Target, an acylphosphatase from Enterococcus dongliensis: MKMHFNITGRVQGVGFRYTTYQLAVEIGVTGTVKNEADGSVTIEAVGTSEQIEQFLTRLKNPQNPFAKVKHIEQYEDPTIKDFDKFSVVY

Starting binder, a nanobody numbered sequentially along its chain: QVQLVESGGGLVQAGGSLRLSCVVSGSIGSDYYMGWYRQAPGKQRELVAAITGGGLTAYVDSVKGRFTISKDNAKKTVYLQMNSLKPEDTADYFCNLIGDGPPLFGVWGQGTQVTVSS

Predicted complex (target, then binder):
């Protein structure tokens, strides 16, 4: 399953990409996370349907003391490449 | 590479004050937060206070009004001012830095012991 997420809220300047990375590694999701110029965060996520569901659920309630997720736009995108790890894109 | 050096721990009487310092070496970028955590014997490490690069702060309820986290960007140092100390504040205090780089990092200091005697 290959998913695109765009996340808005207080998600930049608060270490959100690192905590997202740790979550992905814990669950076994591969892909990328990137800060966008508009203040949002984009995630490309690859995993089983169960892994993606767990990732999305925990992403909505980050354990980061500062991050606040207000909205997540999501869709399946089969053009997302396969990844062997989860990485921050700069 | 990023390294953290804590200082300022020690022995203090209840009601007293200490100021902890955490000096950052290396490049940390702009998307980060730093925090003070503590661990008492036989307990899990818990968050005490944290501050973002932009100056947002968070505190655990048990220290609100007594502890203040602050930073000096020029010195790349984060401080924890601890006032009205209680014996239950006795712990090893650790500085932590979470940042997304480049490179991506999560770094802990070595810790500084705070002992509050009654």
């Amino acid at each position: 399953m290959k998913m695109h997420f765009n996340i808005t809220g207080r998600v930049q300047g608060v270490g959100f990409r690192y905590t997202t990375y740790q979550l992905a590694v814990e669950i076994g999701v591969t892909g990328t996370v990137k800060n966008e110029a508009d203040g949002s965060v984009t995630i490309e996520a690859v995993g089983t349907s169960e892994q993606i569901e767990q990732f999305l659920t925990r992403l909505k309630n980050p354990q980061n003391p500062f991050a606040k997720v207000k909205h997540i736009e999501q869709y399946e995108d089969p053009t997302i490449k396969d990844f062997d790890k989860f990485s921050v894109v700069y | 590479q990023v390294q953290l050096v804590e200082s300022g721990g020690g022995l203090v009487q209840a009601g007293g004050s200490l100021r902890l310092s955490c000096v950052v070496s290396g490049s940390i970028g702009s998307d980060y937060y730093m925090g003070w955590y503590r661990q008492a014997p036989g307990k899990q490490r818990e968050l005490v206070a944290a501050i973002t690069g932009g100056g947002l702060t968070a505190y655990v309820d048990s220290v609100k009004g007594r502890f203040t986290i602050s930073k000096d960007n020029a010195k790349k140092t984060v401080y924890l001012q601890m006032n009205s100390l209680k014996p239950e504040d006795t712990a090893d205090y650790f500085c932590n830095l979470i940042g997304d780089g480049p490179p991506l990092f999560g770094v802990w200091g070595q810790g500084t012991q705070v002992t509050v005697s009654s």

The target's site centres on a loop, Gln12 to Gly15, and the following helix, bearing Phe16, Arg17, Tyr18 and Tyr21. Around them lie a second loop, Gln63 to Phe66, along with Arg10, Asn35, Val88 and Tyr90. Every structure and binding outcome here is computed, not measured.

The nanobody's CDR1 places Asp31 at the first loop and Tyr33 at the second. CDR2 gathers around target Phe66, while CDR3 covers the helix and Tyr90. Each candidate adds substitutions to the template, the best design so far.

## Positions 58 and 99

Tighter or looser binding after A58N/G99M? Tighter, by prediction, so this becomes the template. In CDR2, Ala58 only packed against target Phe66; Asn58 also packs against Pro65 and hydrogen-bonds to its backbone. Position 99 in CDR3 still just grazes target Tyr18. The new bond plausibly helps, although binder Asp31 loses its backbone bonds to the first loop.

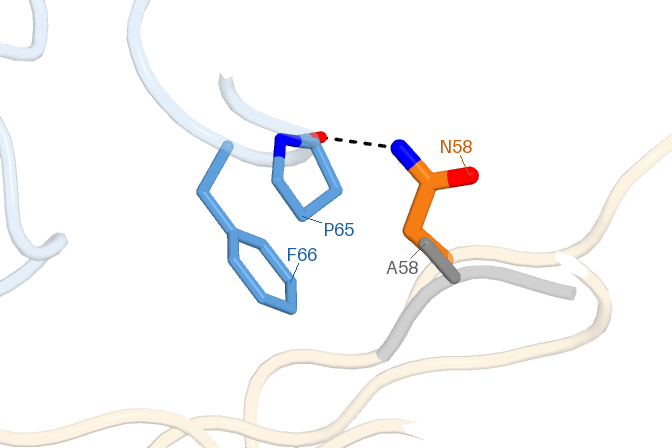
A58N beside target Pro65 and Phe66, with the old side chain gray, the new one orange and target residues blue. Here and below, any dashes link polar atoms that lie close in one sampled model; the text goes by what most predictions agree on, which may be fewer bonds.

## Positions 32 and 102

Is Y32D/P102A a stronger or weaker binder than the template? Much weaker, the prediction says, with no reliable pose. Tyr32 in CDR1 only brushed target Gly13, while Pro102 in CDR3 rested on target Tyr90. Either an added charge beside binder Asp31 or the loss of proline's rigidity could be responsible.

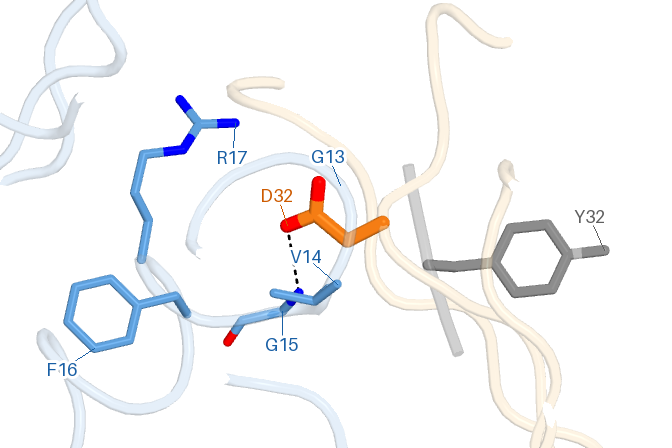
Y32D near target Gly13 through Arg17.

## Positions 52, 54 and 104

True or false: T52S/G54D/L104P would cost the binder some binding. True, a loss is predicted. Ser52 keeps threonine's contact with target Phe66, and position 54 stays out of steady contact. Pro104 retains target Tyr18 and Val88 but loses Tyr21, suggesting that leucine's reach matters.

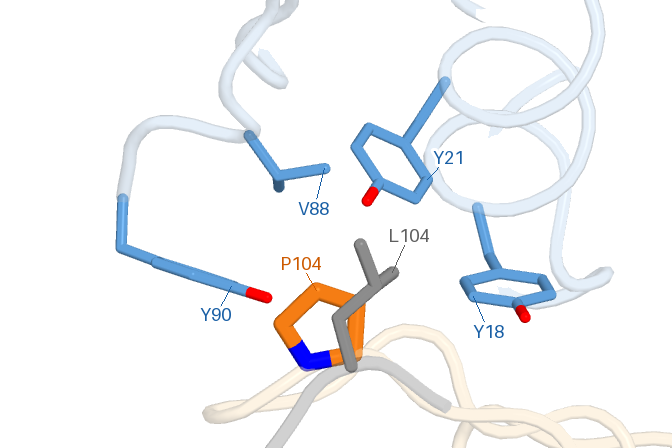
L104P among target Tyr18, Tyr21, Val88 and Tyr90.

## Positions 99, 105 and 106

Is M99N/F105Y/G106Q predicted to strengthen or weaken binding? To strengthen it, and all three CDR3 substitutions are carried forward. Gln106 packs against target Tyr18, where glycine offered a backbone hydrogen bond. Asn99 has no steady contact, and position 105 remains marginal. Covering more of the Tyr18 ring may help, but the substitutions are not tested separately.

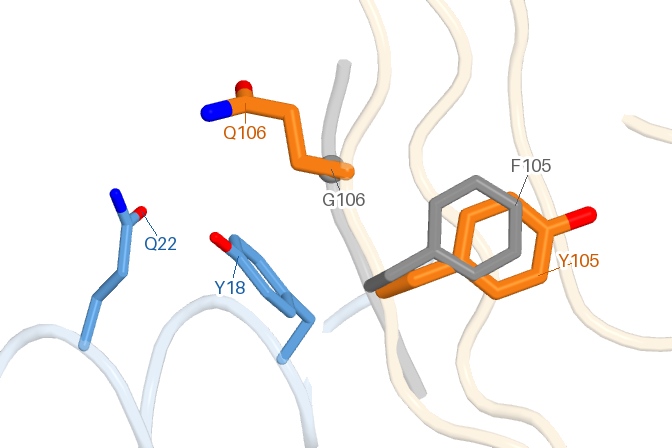
G106Q and F105Y near target Tyr18 and Gln22.

## Positions 33 and 105

Would Y33R/Y105F leave the binder binding any differently? Yes, far more weakly in the model. Tyr33 lay against target Gly15, Pro65 and Phe66. Arg33 hydrogen-bonds to Asn64 but keeps only Phe66 of that packing, and binder Asn58 loses its bond to Pro65. Since position 105 hardly engages either way, the missing ring at 33 is the likelier cause.

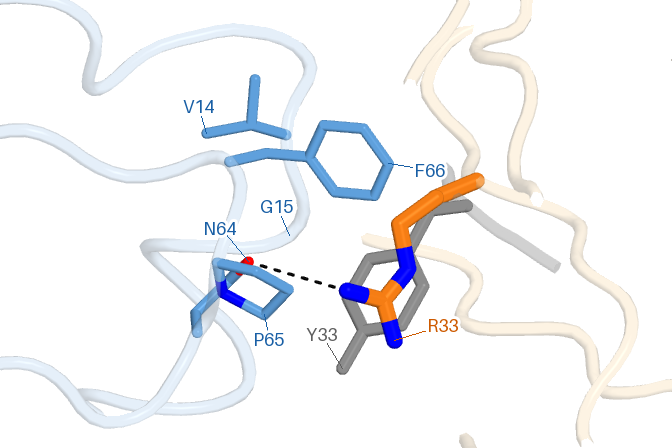
Y33R between target Val14, Gly15 and Asn64 through Phe66.

## Position 100

Does D100S make binding tighter or looser? Tighter, as computed, and Ser100 joins the template. Asp100 formed a salt bridge with target Arg17 and hydrogen-bonded to the backbone of Phe16, Arg17 and Tyr18. Serine gives up the bridge but still packs against Arg17 and bonds to Tyr18's backbone and to Tyr90.

Why might fewer contacts be better? Burying a carboxylate means stripping away its water, and binder Asp31 already pairs with Arg17. A small, neutral hydroxyl may fit at lower cost.

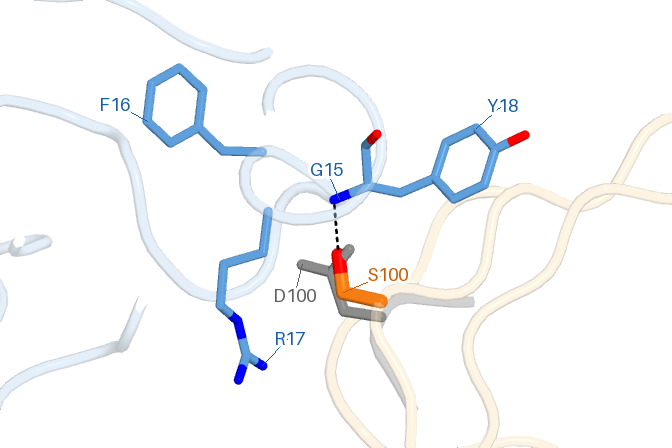
D100S beside target Gly15 through Tyr18.

## Positions 31 and 56

Is D31E/L56F stronger or weaker than the template? It is predicted to be far weaker. Glu31 keeps aspartate's salt bridge to target Arg17 and gains a bond to Asn35, but misses the backbone of Val14. Phe56 keeps leucine's contact with target Phe66 and loses Arg10. Preserving charge and hydrophobicity is apparently not enough when the shapes change.

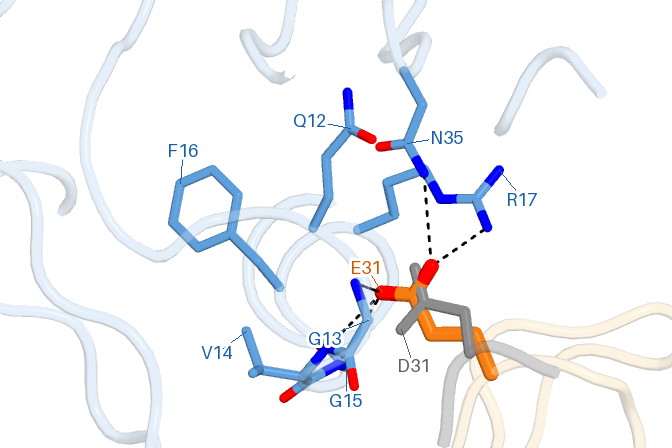
D31E beside target Gln12 through Arg17 and Asn35.

## Positions 31, 33 and 104

True or false: D31S/Y33F/L104Q would give up binding. True, and the predicted loss is large, with the nanobody docking differently. Ser31 lacks aspartate's hold on the first loop and target Arg17. Phe33 leaves target Pro65 and Phe66 for Gly15 and Tyr18, while Gln104 leaves Tyr18 and bonds to the backbone of Phe86 and Val88. Losing the Asp31 anchor may permit the move.

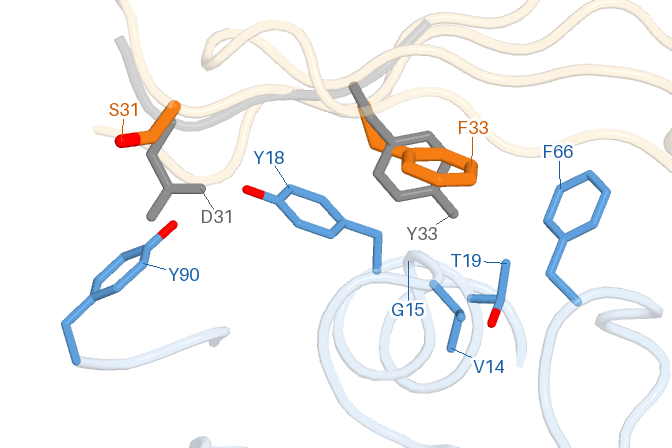
Y33F and D31S, with the old binder laid onto the new pose, near target Val14, Gly15, Tyr18, Phe66 and Tyr90.

## Positions 52 and 101

Should T52Y/G101S strengthen or weaken binding? The model has it sharply weakened and finds no convincing pose. Thr52 sat against target Val14 and Phe66, where a tyrosine ring may not fit. Gly101 only skimmed target Arg17 and Tyr90, though its flexibility could matter.

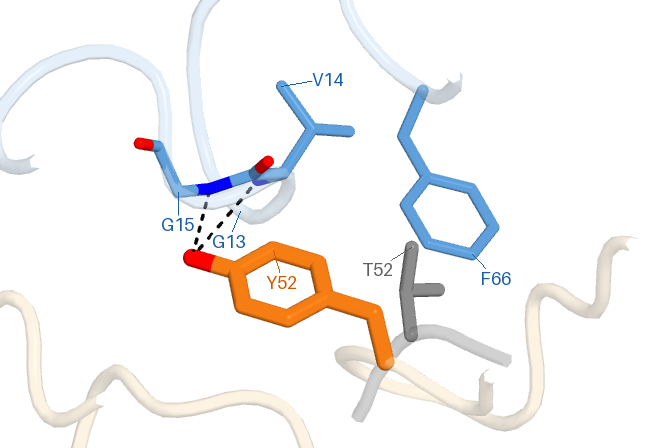
T52Y near target Gly13 through Gly15 and Phe66.

## Positions 33 and 104

Would Y33P/L104M change how well the binder binds? Yes, predicted binding is far weaker, and the pose is unresolved. Proline removes the ring that lay against target Pro65 and Phe66, and constrains the backbone. That looks more disruptive than methionine replacing leucine against target Tyr18, Tyr21 and Val88, though neither is isolated.

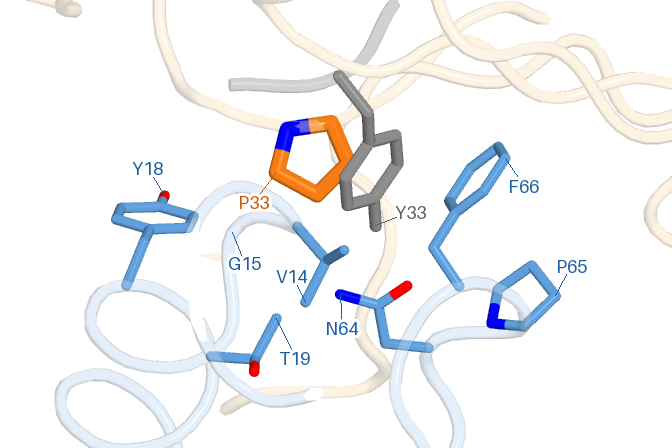
Y33P near target Val14, Gly15, Tyr18 and Asn64 through Phe66.

## Position 106

Tighter or looser after Q106P? Looser, according to the prediction. Proline touches target Tyr18 as glutamine did, but binder Leu104 loses that ring, and binder Asn58 loses its bond to Pro65. A stiffer CDR3 backbone may disturb how the nanobody sits.

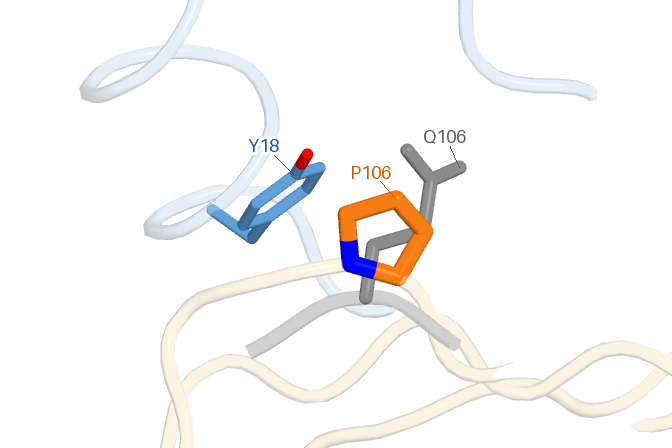
Q106P against target Tyr18.

## Positions 50, 100 and 101

Is A50S/S100V/G101I the stronger or weaker binder? Far weaker by computation, with no dependable pose. Ser50 puts a hydroxyl where alanine met target Phe66. Val100 removes the hydroxyl beside target Tyr18's backbone, and Ile101 replaces a flexible glycine. Adjacent branched side chains may crowd the start of the helix.

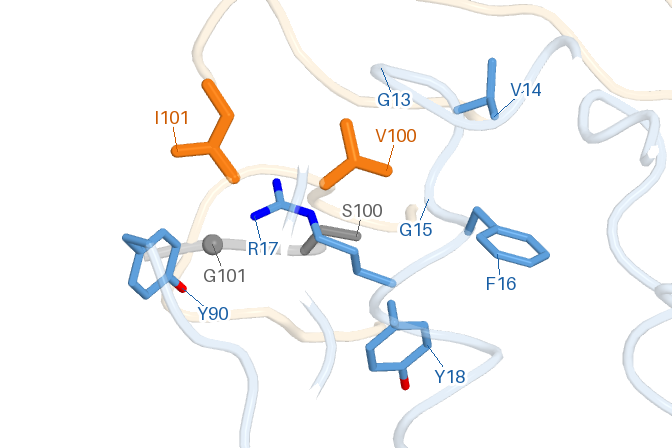
S100V and G101I near target Gly13 through Tyr18 and Tyr90.

## Positions 100 and 104

True or false: S100E/L104P would sacrifice binding. True, heavily so in the model. Glu100 restores a salt bridge to target Arg17 and bonds to the backbone from Gly15 to Arg17, but serine's bonds to Tyr18 and Tyr90 go. Pro104 keeps leucine's partners this time. Binder Asp31 loses its bonds to Val14 and Gly15, suggesting that the two acids compete for one pocket.

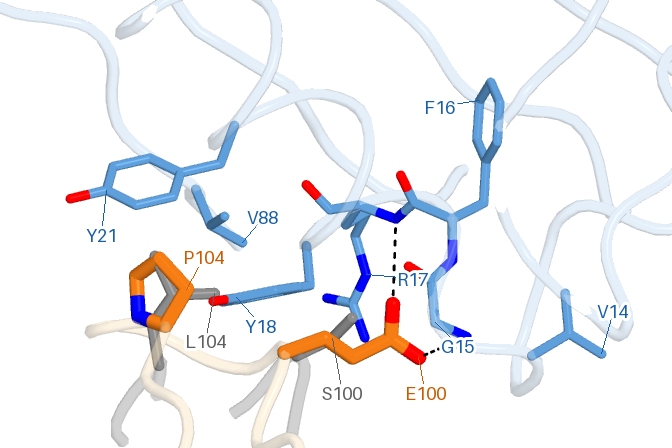
S100E and L104P near target Val14 through Tyr18, Tyr21 and Val88.

## Position 52

Is T52Y alone predicted to strengthen or weaken binding? To weaken it greatly, again without a trustworthy pose. So tyrosine does this without help from G101S. The space threonine occupies between target Val14 and Phe66 is probably too narrow for a ring.

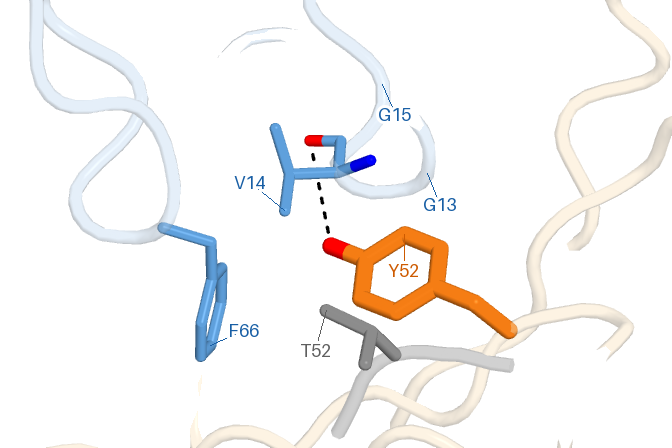
T52Y near target Gly13, Val14, Gly15 and Phe66.

## Positions 50, 100 and 104

Would A50I/S100E/L104V bind any differently from the template? Yes, much more weakly as modelled, in a shifted pose. Ile50 adds target Val14 to alanine's Phe66 contact, and Val104 keeps leucine's partners. Glu100 again pairs with target Arg17 while binder Asp31 loses its bonds to Val14 and Gly15. The repetition points toward glutamate.

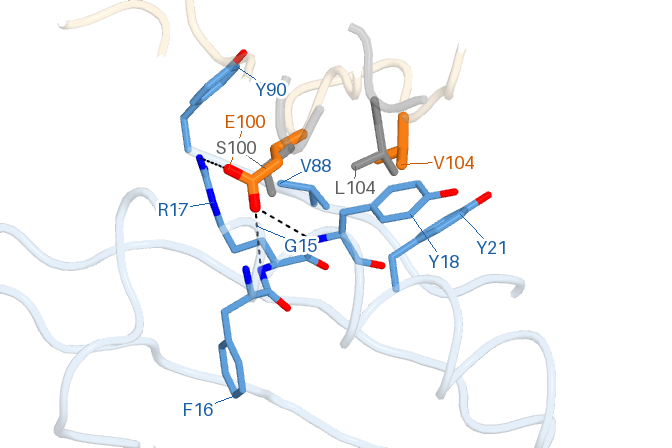
S100E and L104V near target Gly15 through Tyr18, Tyr21, Val88 and Tyr90.

## Positions 99, 100 and 104

Is binding tighter or looser with N99W/S100Y/L104M? Far looser, by prediction. Trp99 finds no steady partner, and Met104 trades target Tyr21 for Tyr90. Tyr100 abandons serine's helix contacts for target Gly13 to Gly15, where binder Asp31 loses much of its grip. Bulk at 100 seems to intrude much as glutamate does.

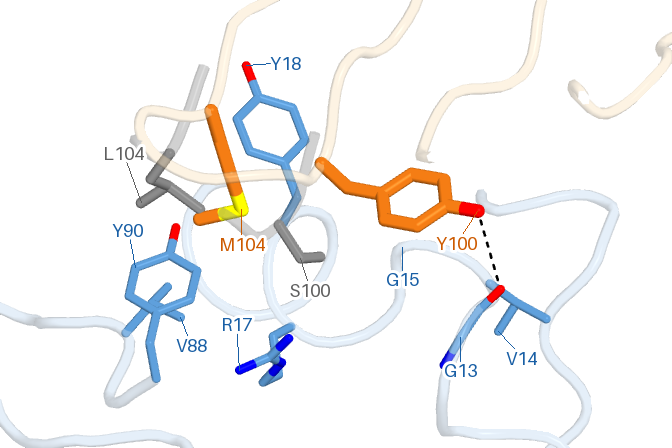
S100Y and L104M near target Gly13 through Gly15, Arg17, Tyr18, Val88 and Tyr90.

## Positions 31 and 106

Is D31N/Q106R stronger or weaker than the template? Much weaker is the expectation, and no credible pose emerges. Asparagine resembles aspartate but lacks the charge that pairs with target Arg17 and suits the first loop's backbone NH groups. Arg106 also brings positive charge where glutamine met target Tyr18, so either could contribute.

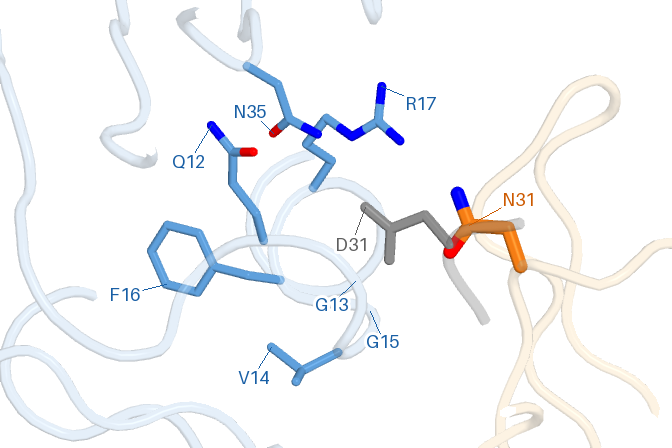
D31N beside target Gln12 through Arg17 and Asn35.

## Positions 52 and 105

True or false: T52A/Y105T would cost binding. False; it is predicted to gain, and becomes the template. Ala52 keeps threonine's contact with target Phe66 but releases Val14, while position 105 still only brushes target Tyr18. Binder Asp31, Tyr33 and Ser100 pick up target Asn35, Asn64 and Gly15, respectively. Smaller side chains may allow closer seating, though neither substitution earns sole credit.

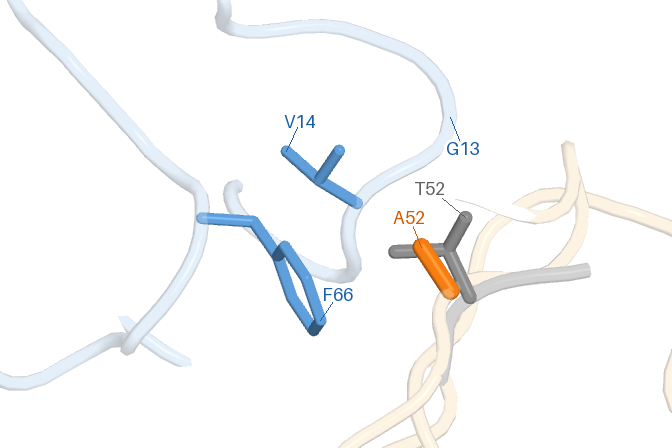
T52A near target Gly13, Val14 and Phe66.

## Positions 30 and 100

Should S30L/S100W strengthen or weaken binding? The prediction is a severe weakening, with no settled pose. Ser30 in CDR1 scarcely met target Gly13, whereas Ser100 bonded to the backbone of target Gly15, Arg17 and Tyr18. Tryptophan probably cannot fit there, though Leu30 may share the blame.

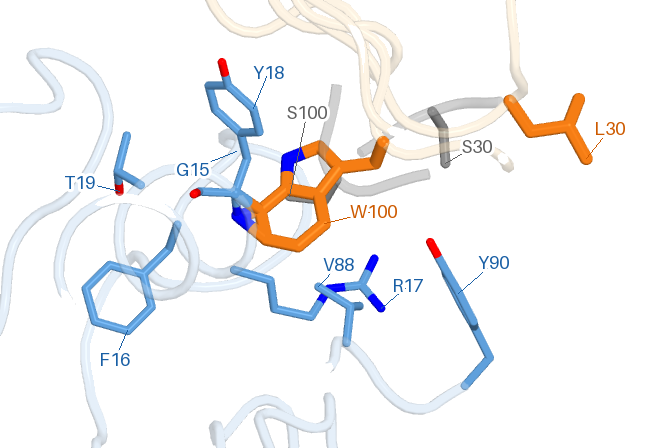
S100W and S30L near target Gly15 through Thr19, Val88 and Tyr90.

## What the target wants

The best design carries T52A/A58N/G99N/D100S/F105T/G106Q. It has a confidently modelled interface and is predicted to bind far better than the starting nanobody.

Its sequence: QVQLVESGGGLVQAGGSLRLSCVVSGSIGSDYYMGWYRQAPGKQRELVAAIAGGGLTNYVDSVKGRFTISKDNAKKTVYLQMNSLKPEDTADYFCNLINSGPPLTQVWGQGTQVTVSS

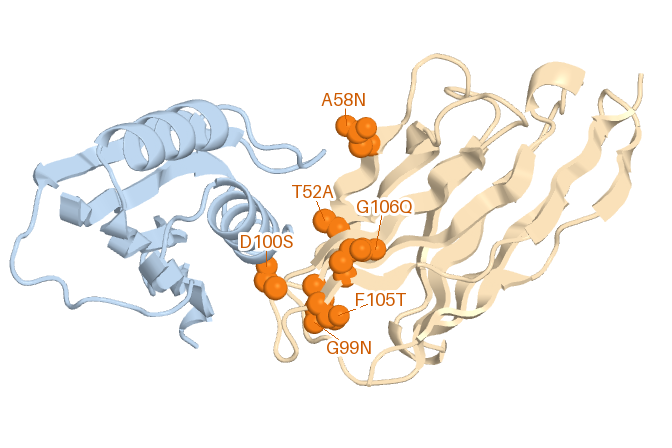
The final complex, with the target pale blue, the binder pale orange and side chains that differ from the start as orange spheres.

At the target's first loop and Arg17, the predictions favor a short acid, binder Asp31, accompanied by a small, neutral hydrogen-bonder, Ser100. Around target Pro65 and Phe66, they favor the binder's Tyr33 ring, small residues at 50 and 52, Leu56, and Asn58 reaching the backbone. Across target Tyr18, Tyr21, Val88 and Tyr90, they favor packing by binder Ile98, Pro102, Leu104 and Gln106, although Ile98 is never varied.

The clearest things to avoid, each tested alone, are tyrosine at 52, proline at 106 and aspartate in place of serine at 100. Combined substitutions also argue against bulk at 100 and against replacing Asp31, Tyr33, Gly101 or Leu104. Throughout, the predictions favor side chains that fit without displacing their neighbours, even at the price of a salt bridge.